Tuning an antibody against a bacteriocin immunity protein

The target is a bacteriocin immunity protein from Enterococcus: MDKESKQLVHALYNSLGSNHEENYVELKEVLMKVYKKLDKPINDDLVMSRLVNYIYFKNLTQKLKFTEEQNQIITKMNEIAKTAGVNNAYKGYLGSVSQFD

The starting antibody Fv has heavy (H:) and light (L:) chains, each numbered sequentially: VH: QVQLVQSGAEVKKPGASVKVSCKGSGYTFTNNNIHWVRQAPGQRLEWIGEIDPDDGETYYNQKFKGRVTLTVDISASTAYMELSSLRSEDTAVYYCARAGDTPESPKALAVWGQGTLVTVSS VL: DVVMTQSPLSLPVTPGEPASISCRSSQSVVDSEGINRLNWYLQKPGQSPQLLIYGASNRASGVPDRFSGSGSGTDFTLKISRVEAEDVGVYYCMQSFSTTSTFGQGTKVEIK

All structures and outcomes here are computed rather than measured, so real binding may differ.

What does H:Glu104→Asp/L:Ser32→Asp do? Predicted affinity increases, making this the best design so far. The shorter H:Asp104 keeps the hydrogen bonds to target His10 and Asn14. L:Asp32 forms a salt bridge with target Lys6, which serine only grazed. That charge pair may explain the gain, though neither swap is tested alone.

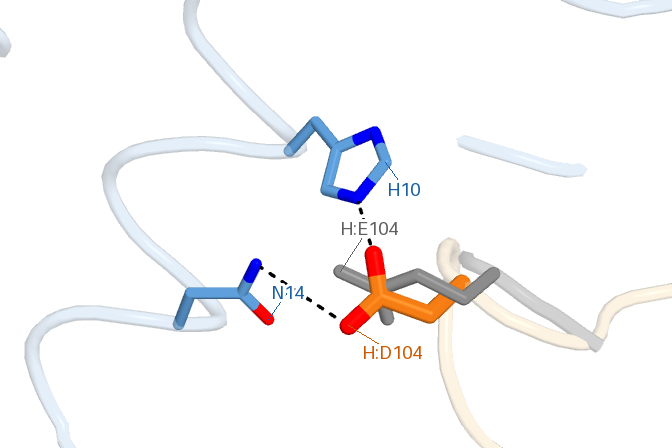
H:Glu104→Asp beside target His10 and Asn14, with the old side chain gray, the new one orange and target residues blue. These views use one predicted model apiece and draw its polar contacts as dashes; the discussion ignores those that don't recur across predictions.

How does H:Thr28→Val/H:Asp54→Tyr/H:Thr102→Val fare? It is predicted to be strongly deleterious. H:Thr28 had no stable contact, H:Asp54 paired with target Lys36, and H:Thr102 lay against target Tyr13. Trading a salt bridge for a bulky ring may hurt, but the mutant has no reliable pose to confirm this.

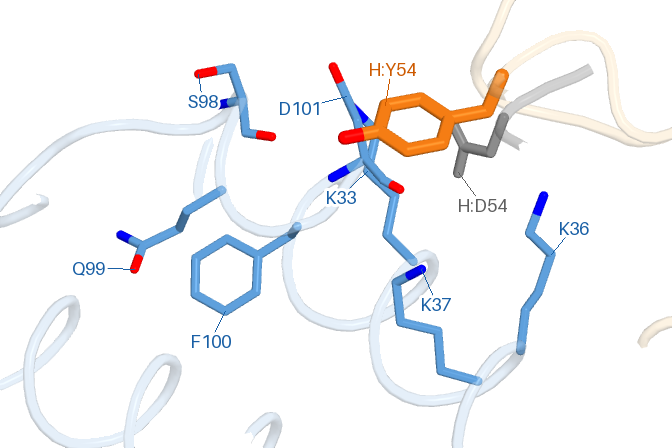
H:Asp54→Tyr, overlaid on the earlier pose, near target Lys33, Lys36 and Asp101.

What about H:Asn31→Glu/H:Pro103→Asn/L:Arg37→His? This mutant scores far below the best design so far, and its placement is uncertain. H:Pro103 nestled among target His10, Tyr13, Met32 and Tyr35, a largely aromatic patch that may suit asparagine poorly. The other swaps put an acid near target Glu29 and remove an arginine paired with target Asp39.

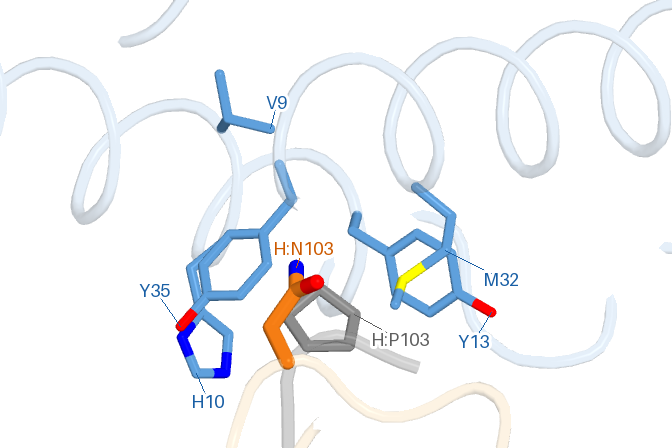
H:Pro103→Asn, overlaid on the earlier pose, among target His10, Tyr13, Met32 and Tyr35.

Does H:Asn32→Tyr/H:Asp55→Ser/L:Glu33→Trp help? No, predicted affinity decreases sharply, and no convincing complex emerges. H:Asn32 made little contact, but H:Asp55 paired with target Lys40, and L:Glu33 hydrogen-bonded to target His10 and Tyr35. Losing both acids is a plausible cause.

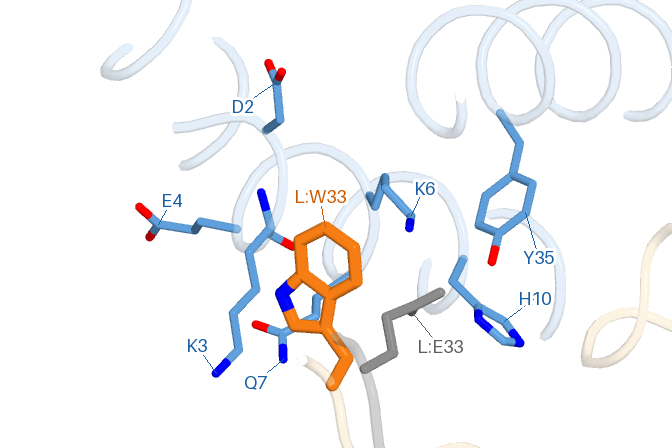
L:Glu33→Trp, overlaid on the earlier pose, near target Lys6, Gln7, His10 and Tyr35.

What follows from H:Asn32→Thr/H:Thr102→Asp/H:Pro106→Tyr? The combination is predicted to be beneficial and is carried forward. Where proline met only target Tyr35, H:Tyr106 spans Met32, Tyr35, Lys36 and Asp39, hydrogen-bonding to the last. H:Lys107 also gains a salt bridge to target Asp39. H:Asp102 still rests on target Tyr13 and H:Thr32 has no lasting contact, so the ring's reach seems the likeliest contributor.

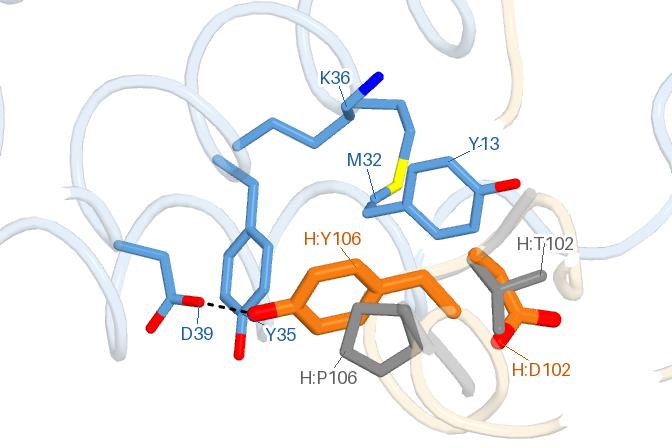
H:Pro106→Tyr/H:Thr102→Asp with target Tyr13, Met32, Tyr35, Lys36 and Asp39.

How does H:Leu109→Met/L:Thr100→Ser compare? It is predicted to be neutral and is not kept. Neither position engages the target steadily before or after, which probably explains why these mild swaps matter little.

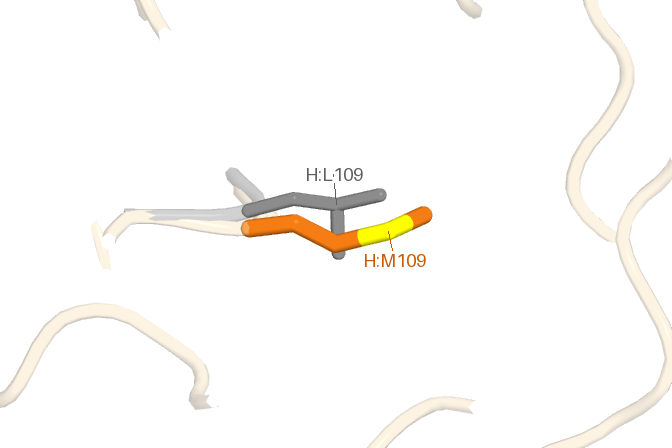
H:Leu109→Met, with no target residue near enough to draw.

Would H:Asp52→Gln/H:Asp102→Val help? No, predicted affinity decreases. H:Asp52 formed salt bridges with target Lys36 and Lys40, whereas uncharged glutamine offers only a hydrogen bond to Lys40. Valine still touches target Tyr13, but the neighboring H:Asp101 backbone loses its bond to that tyrosine. Either loss could matter.

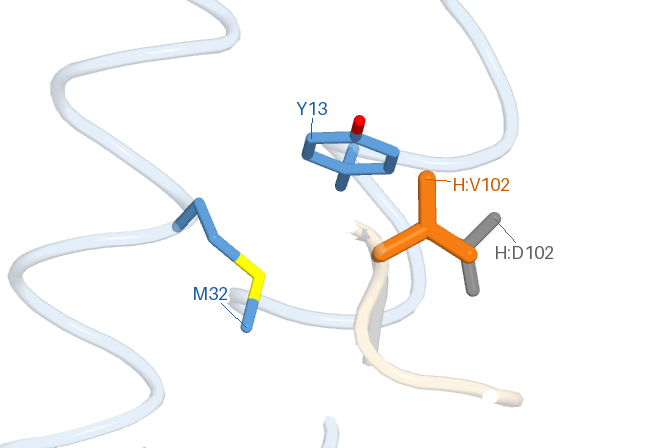
H:Asp102→Val beside target Tyr13 and Met32.

What happens with H:Asn31→Thr/H:Asp54→Lys/H:Pro103→Ala? The mutant is predicted to be highly damaging, with no trustworthy pose. H:Asn31 only brushed the target, and H:Asp54 sat near a like charge, target Asp101. Suspicion therefore falls on alanine, which lacks proline's rigidity and some of its packing surface, although the new lysine may also contribute.

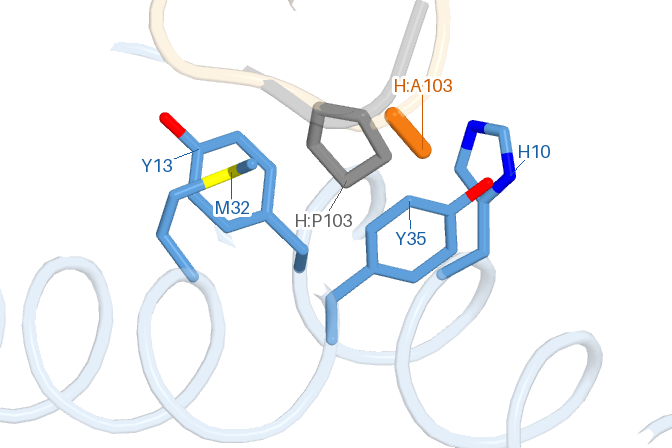
H:Pro103→Ala, overlaid on the earlier pose, among target His10, Tyr13, Met32 and Tyr35.

Where does H:Thr32→Tyr/H:Asp52→Glu/H:Leu109→Met/L:Glu33→Phe land? It scores far below the best design so far. H:Glu52 keeps the salt bridge to target Lys40 but loses Lys36, suggesting that length matters alongside charge. L:Phe33 lies against target Tyr35 but loses glutamate's hydrogen bond to it, and bonds to target His10 only through backbone. The other two positions make no steady contact.

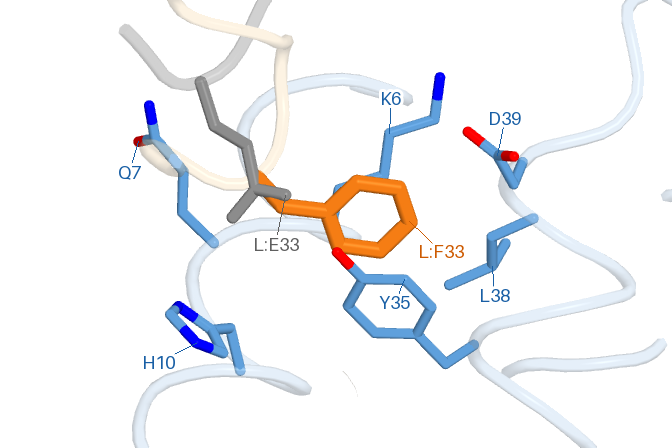
L:Glu33→Phe with target Lys6, His10, Tyr35, Leu38 and Asp39.

And H:Asn31→Arg/H:Ala99→Gly/L:Phe97→Ser/L:Thr100→Ser? This set is predicted to be advantageous and becomes the best design so far. Asparagine only skimmed the surface, while the longer H:Arg31 hydrogen-bonds to target Tyr13 and leans on Met32. Hydrogen bonds also shift: target Lys36 trades H:Asn33 for the H:Thr30 backbone, and target Tyr13 trades the H:Asp101 backbone for H:Asp102. The other three swaps lack stable contacts but could act through loop shape.

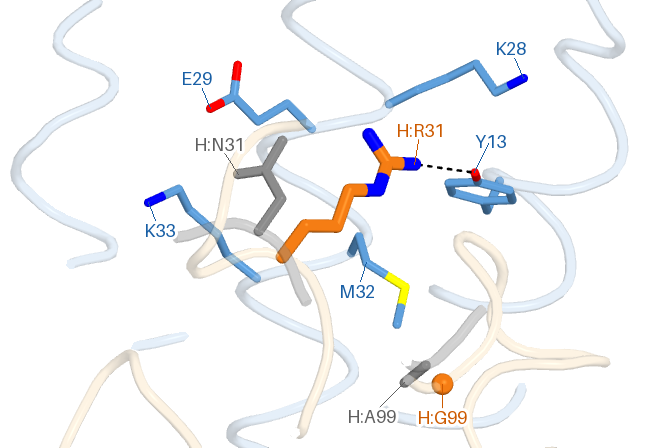
H:Asn31→Arg/H:Ala99→Gly with target Tyr13, Glu29, Met32 and Lys33.

What does H:Asp102→Ile/H:Pro103→Ile/H:Tyr106→Asp bring? Predicted affinity decreases steeply. Both isoleucines keep their packing partners, but target Tyr13 loses its hydrogen bonds to H:Asp102 and H:Arg31, which now pairs with target Glu29. H:Asp104 lets go of target Asn14. H:Asp106 hardly reaches target Met32 and Tyr35, where a small acid is probably a poor substitute for a broad ring.

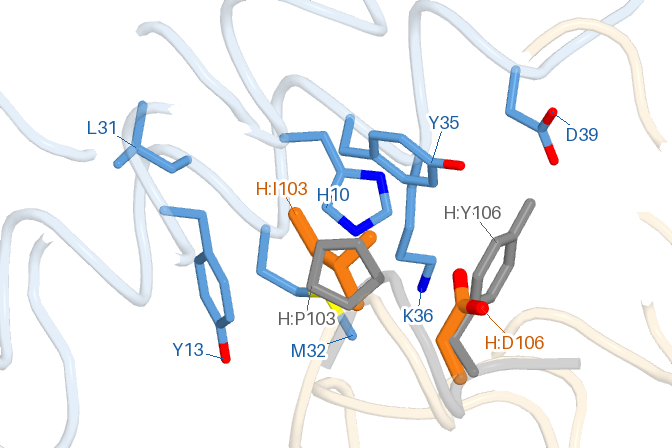
H:Pro103→Ile/H:Tyr106→Asp with target His10, Tyr13, Met32, Tyr35 and Asp39.

Is H:Pro103→Tyr/H:Asp104→Tyr an improvement? It is predicted to be severely deleterious, and the antibody cannot be placed with confidence. Two large rings may crowd the patch that held proline and disrupt the bonds aspartate made to target His10 and Asn14.

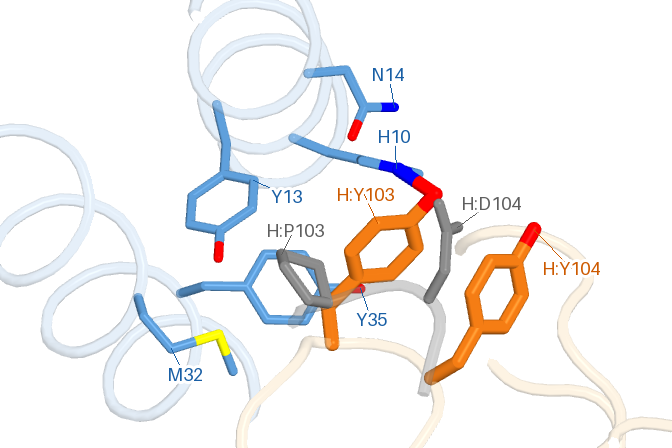
H:Pro103→Tyr/H:Asp104→Tyr with target His10, Tyr13, Asn14, Met32 and Tyr35.

How about H:Arg31→Asn/H:Asp102→Asn/H:Asp104→Glu/L:Ser100→Thr, which restores three starting residues? It scores below the best design so far. H:Glu104 still bonds to target His10 and Asn14, and L:Thr100 stays uninvolved. Neither asparagine keeps its predecessor's hydrogen bond to target Tyr13, and H:Asn31 loses touch with target Met32. The returning bond from the H:Asp101 backbone to Tyr13 apparently does not compensate.

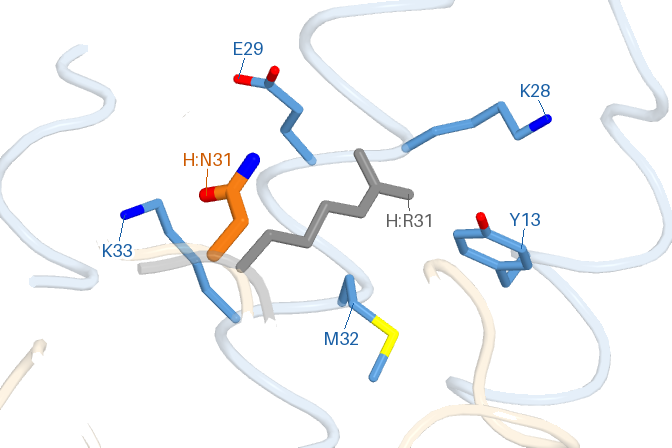
H:Arg31→Asn near target Tyr13, Glu29, Met32 and Lys33.

What comes of H:Asp101→Trp/L:Asp32→Tyr? The pair is predicted to be damaging. Tryptophan, like the aspartate before it, merely grazes target Tyr13 and Met32. L:Tyr32 rests on target Lys3 instead of pairing with Lys6, and H:Lys107 loses its bridge to target Asp39. The missing charge pairs probably outweigh the added packing.

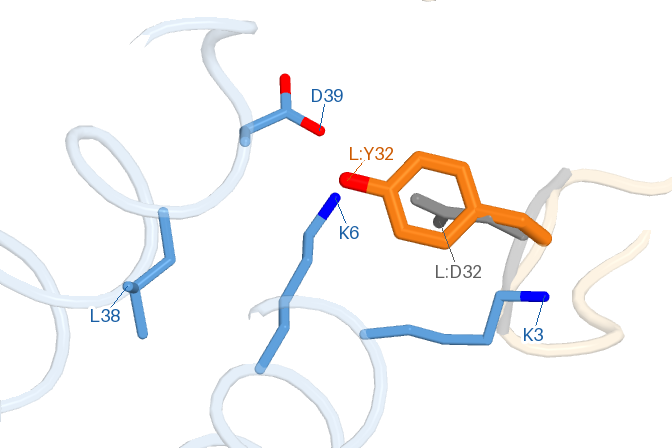
L:Asp32→Tyr near target Lys3, Lys6 and Asp39.

How does H:Asp102→Trp/H:Asp104→His turn out? Predicted affinity decreases greatly, leaving no dependable pose. The two aspartates supplied hydrogen bonds to target Tyr13, His10 and Asn14, and bulkier rings flanking H:Pro103 may be unable to reproduce that fit.

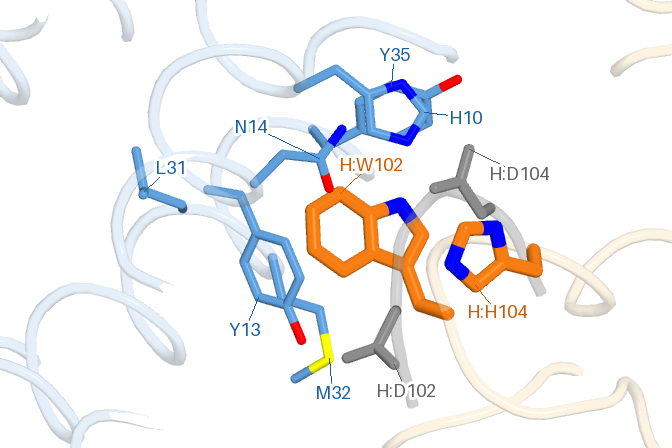
H:Asp102→Trp/H:Asp104→His with target His10, Tyr13, Asn14 and Met32.

Does H:Asp55→Ser/H:Asp101→Glu/H:Asp102→Ala pay off? It is predicted to be deleterious. Serine gives up the salt bridge to target Lys40, alanine cannot keep the hydrogen bond to target Tyr13, and H:Arg31 loses its hold on target Tyr13 and Met32. A backbone bond from H:Glu101 to Tyr13 and a bridge from H:Asp54 to target Lys33 seem insufficient replacements.

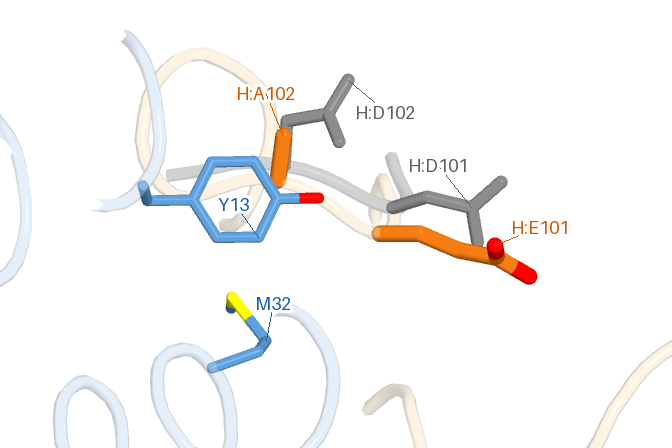
H:Asp102→Ala/H:Asp101→Glu beside target Tyr13 and Met32.

What is the effect of H:Asp54→Gly/L:Asp32→Phe? Predicted affinity decreases. Glycine removes only faint contacts with target Lys33 and Lys36. L:Phe32 settles against target Asp2 and Lys3, while the salt bridges to target Lys6 and Asp39 disappear. This echoes the tyrosine mutant and suggests that charge serves this light-chain position better than a ring.

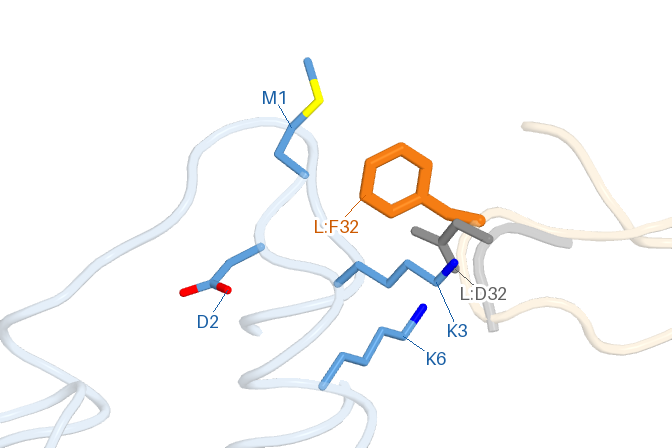
L:Asp32→Phe near target Asp2, Lys3 and Lys6.

The best design overall scores far above the start and has a confidently predicted interface. It carries H:Asn31→Arg/H:Asn32→Thr/H:Ala99→Gly/H:Thr102→Asp/H:Glu104→Asp/H:Pro106→Tyr and L:Ser32→Asp/L:Phe97→Ser/L:Thr100→Ser.

Its sequence is: VH: QVQLVQSGAEVKKPGASVKVSCKGSGYTFTRTNIHWVRQAPGQRLEWIGEIDPDDGETYYNQKFKGRVTLTVDISASTAYMELSSLRSEDTAVYYCARGGDDPDSYKALAVWGQGTLVTVSS VL: DVVMTQSPLSLPVTPGEPASISCRSSQSVVDDEGINRLNWYLQKPGQSPQLLIYGASNRASGVPDRFSGSGSGTDFTLKISRVEAEDVGVYYCMQSSSTSSTFGQGTKVEIK

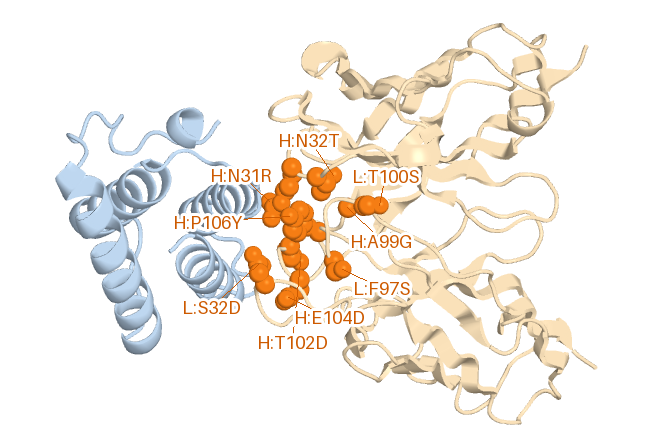
The final complex, with the target pale blue, the binder pale orange and side chains that differ from the start as orange spheres.

What, then, does this target want? The predictions favor a compact H:Pro103 among target His10, Tyr13, Met32 and Tyr35, flanked by small hydrogen-bonding acids, H:Asp102 for Tyr13 and H:Asp104 for His10 and Asn14. They favor larger side chains where these add both packing and a hydrogen bond: H:Tyr106 stretching from target Met32 to Asp39, and H:Arg31 reaching target Tyr13 and Met32.

Around this core, they favor complementary charge: H:Asp52, H:Asp55 and H:Glu57 around target Lys36 and Lys40, L:Asp32 at target Lys6, and H:Lys107 at target Asp39. L:Glu33 adds hydrogen bonds to target His10 and Tyr35, and L:Arg37 to Tyr35. They disfavor replacing H:Pro103, neutralizing the acids that meet target Lys6 and Lys40, and putting rings in place of H:Asp102, H:Asp104, L:Asp32 or L:Glu33. Because every mutant combines swaps, each single-position preference remains an inference.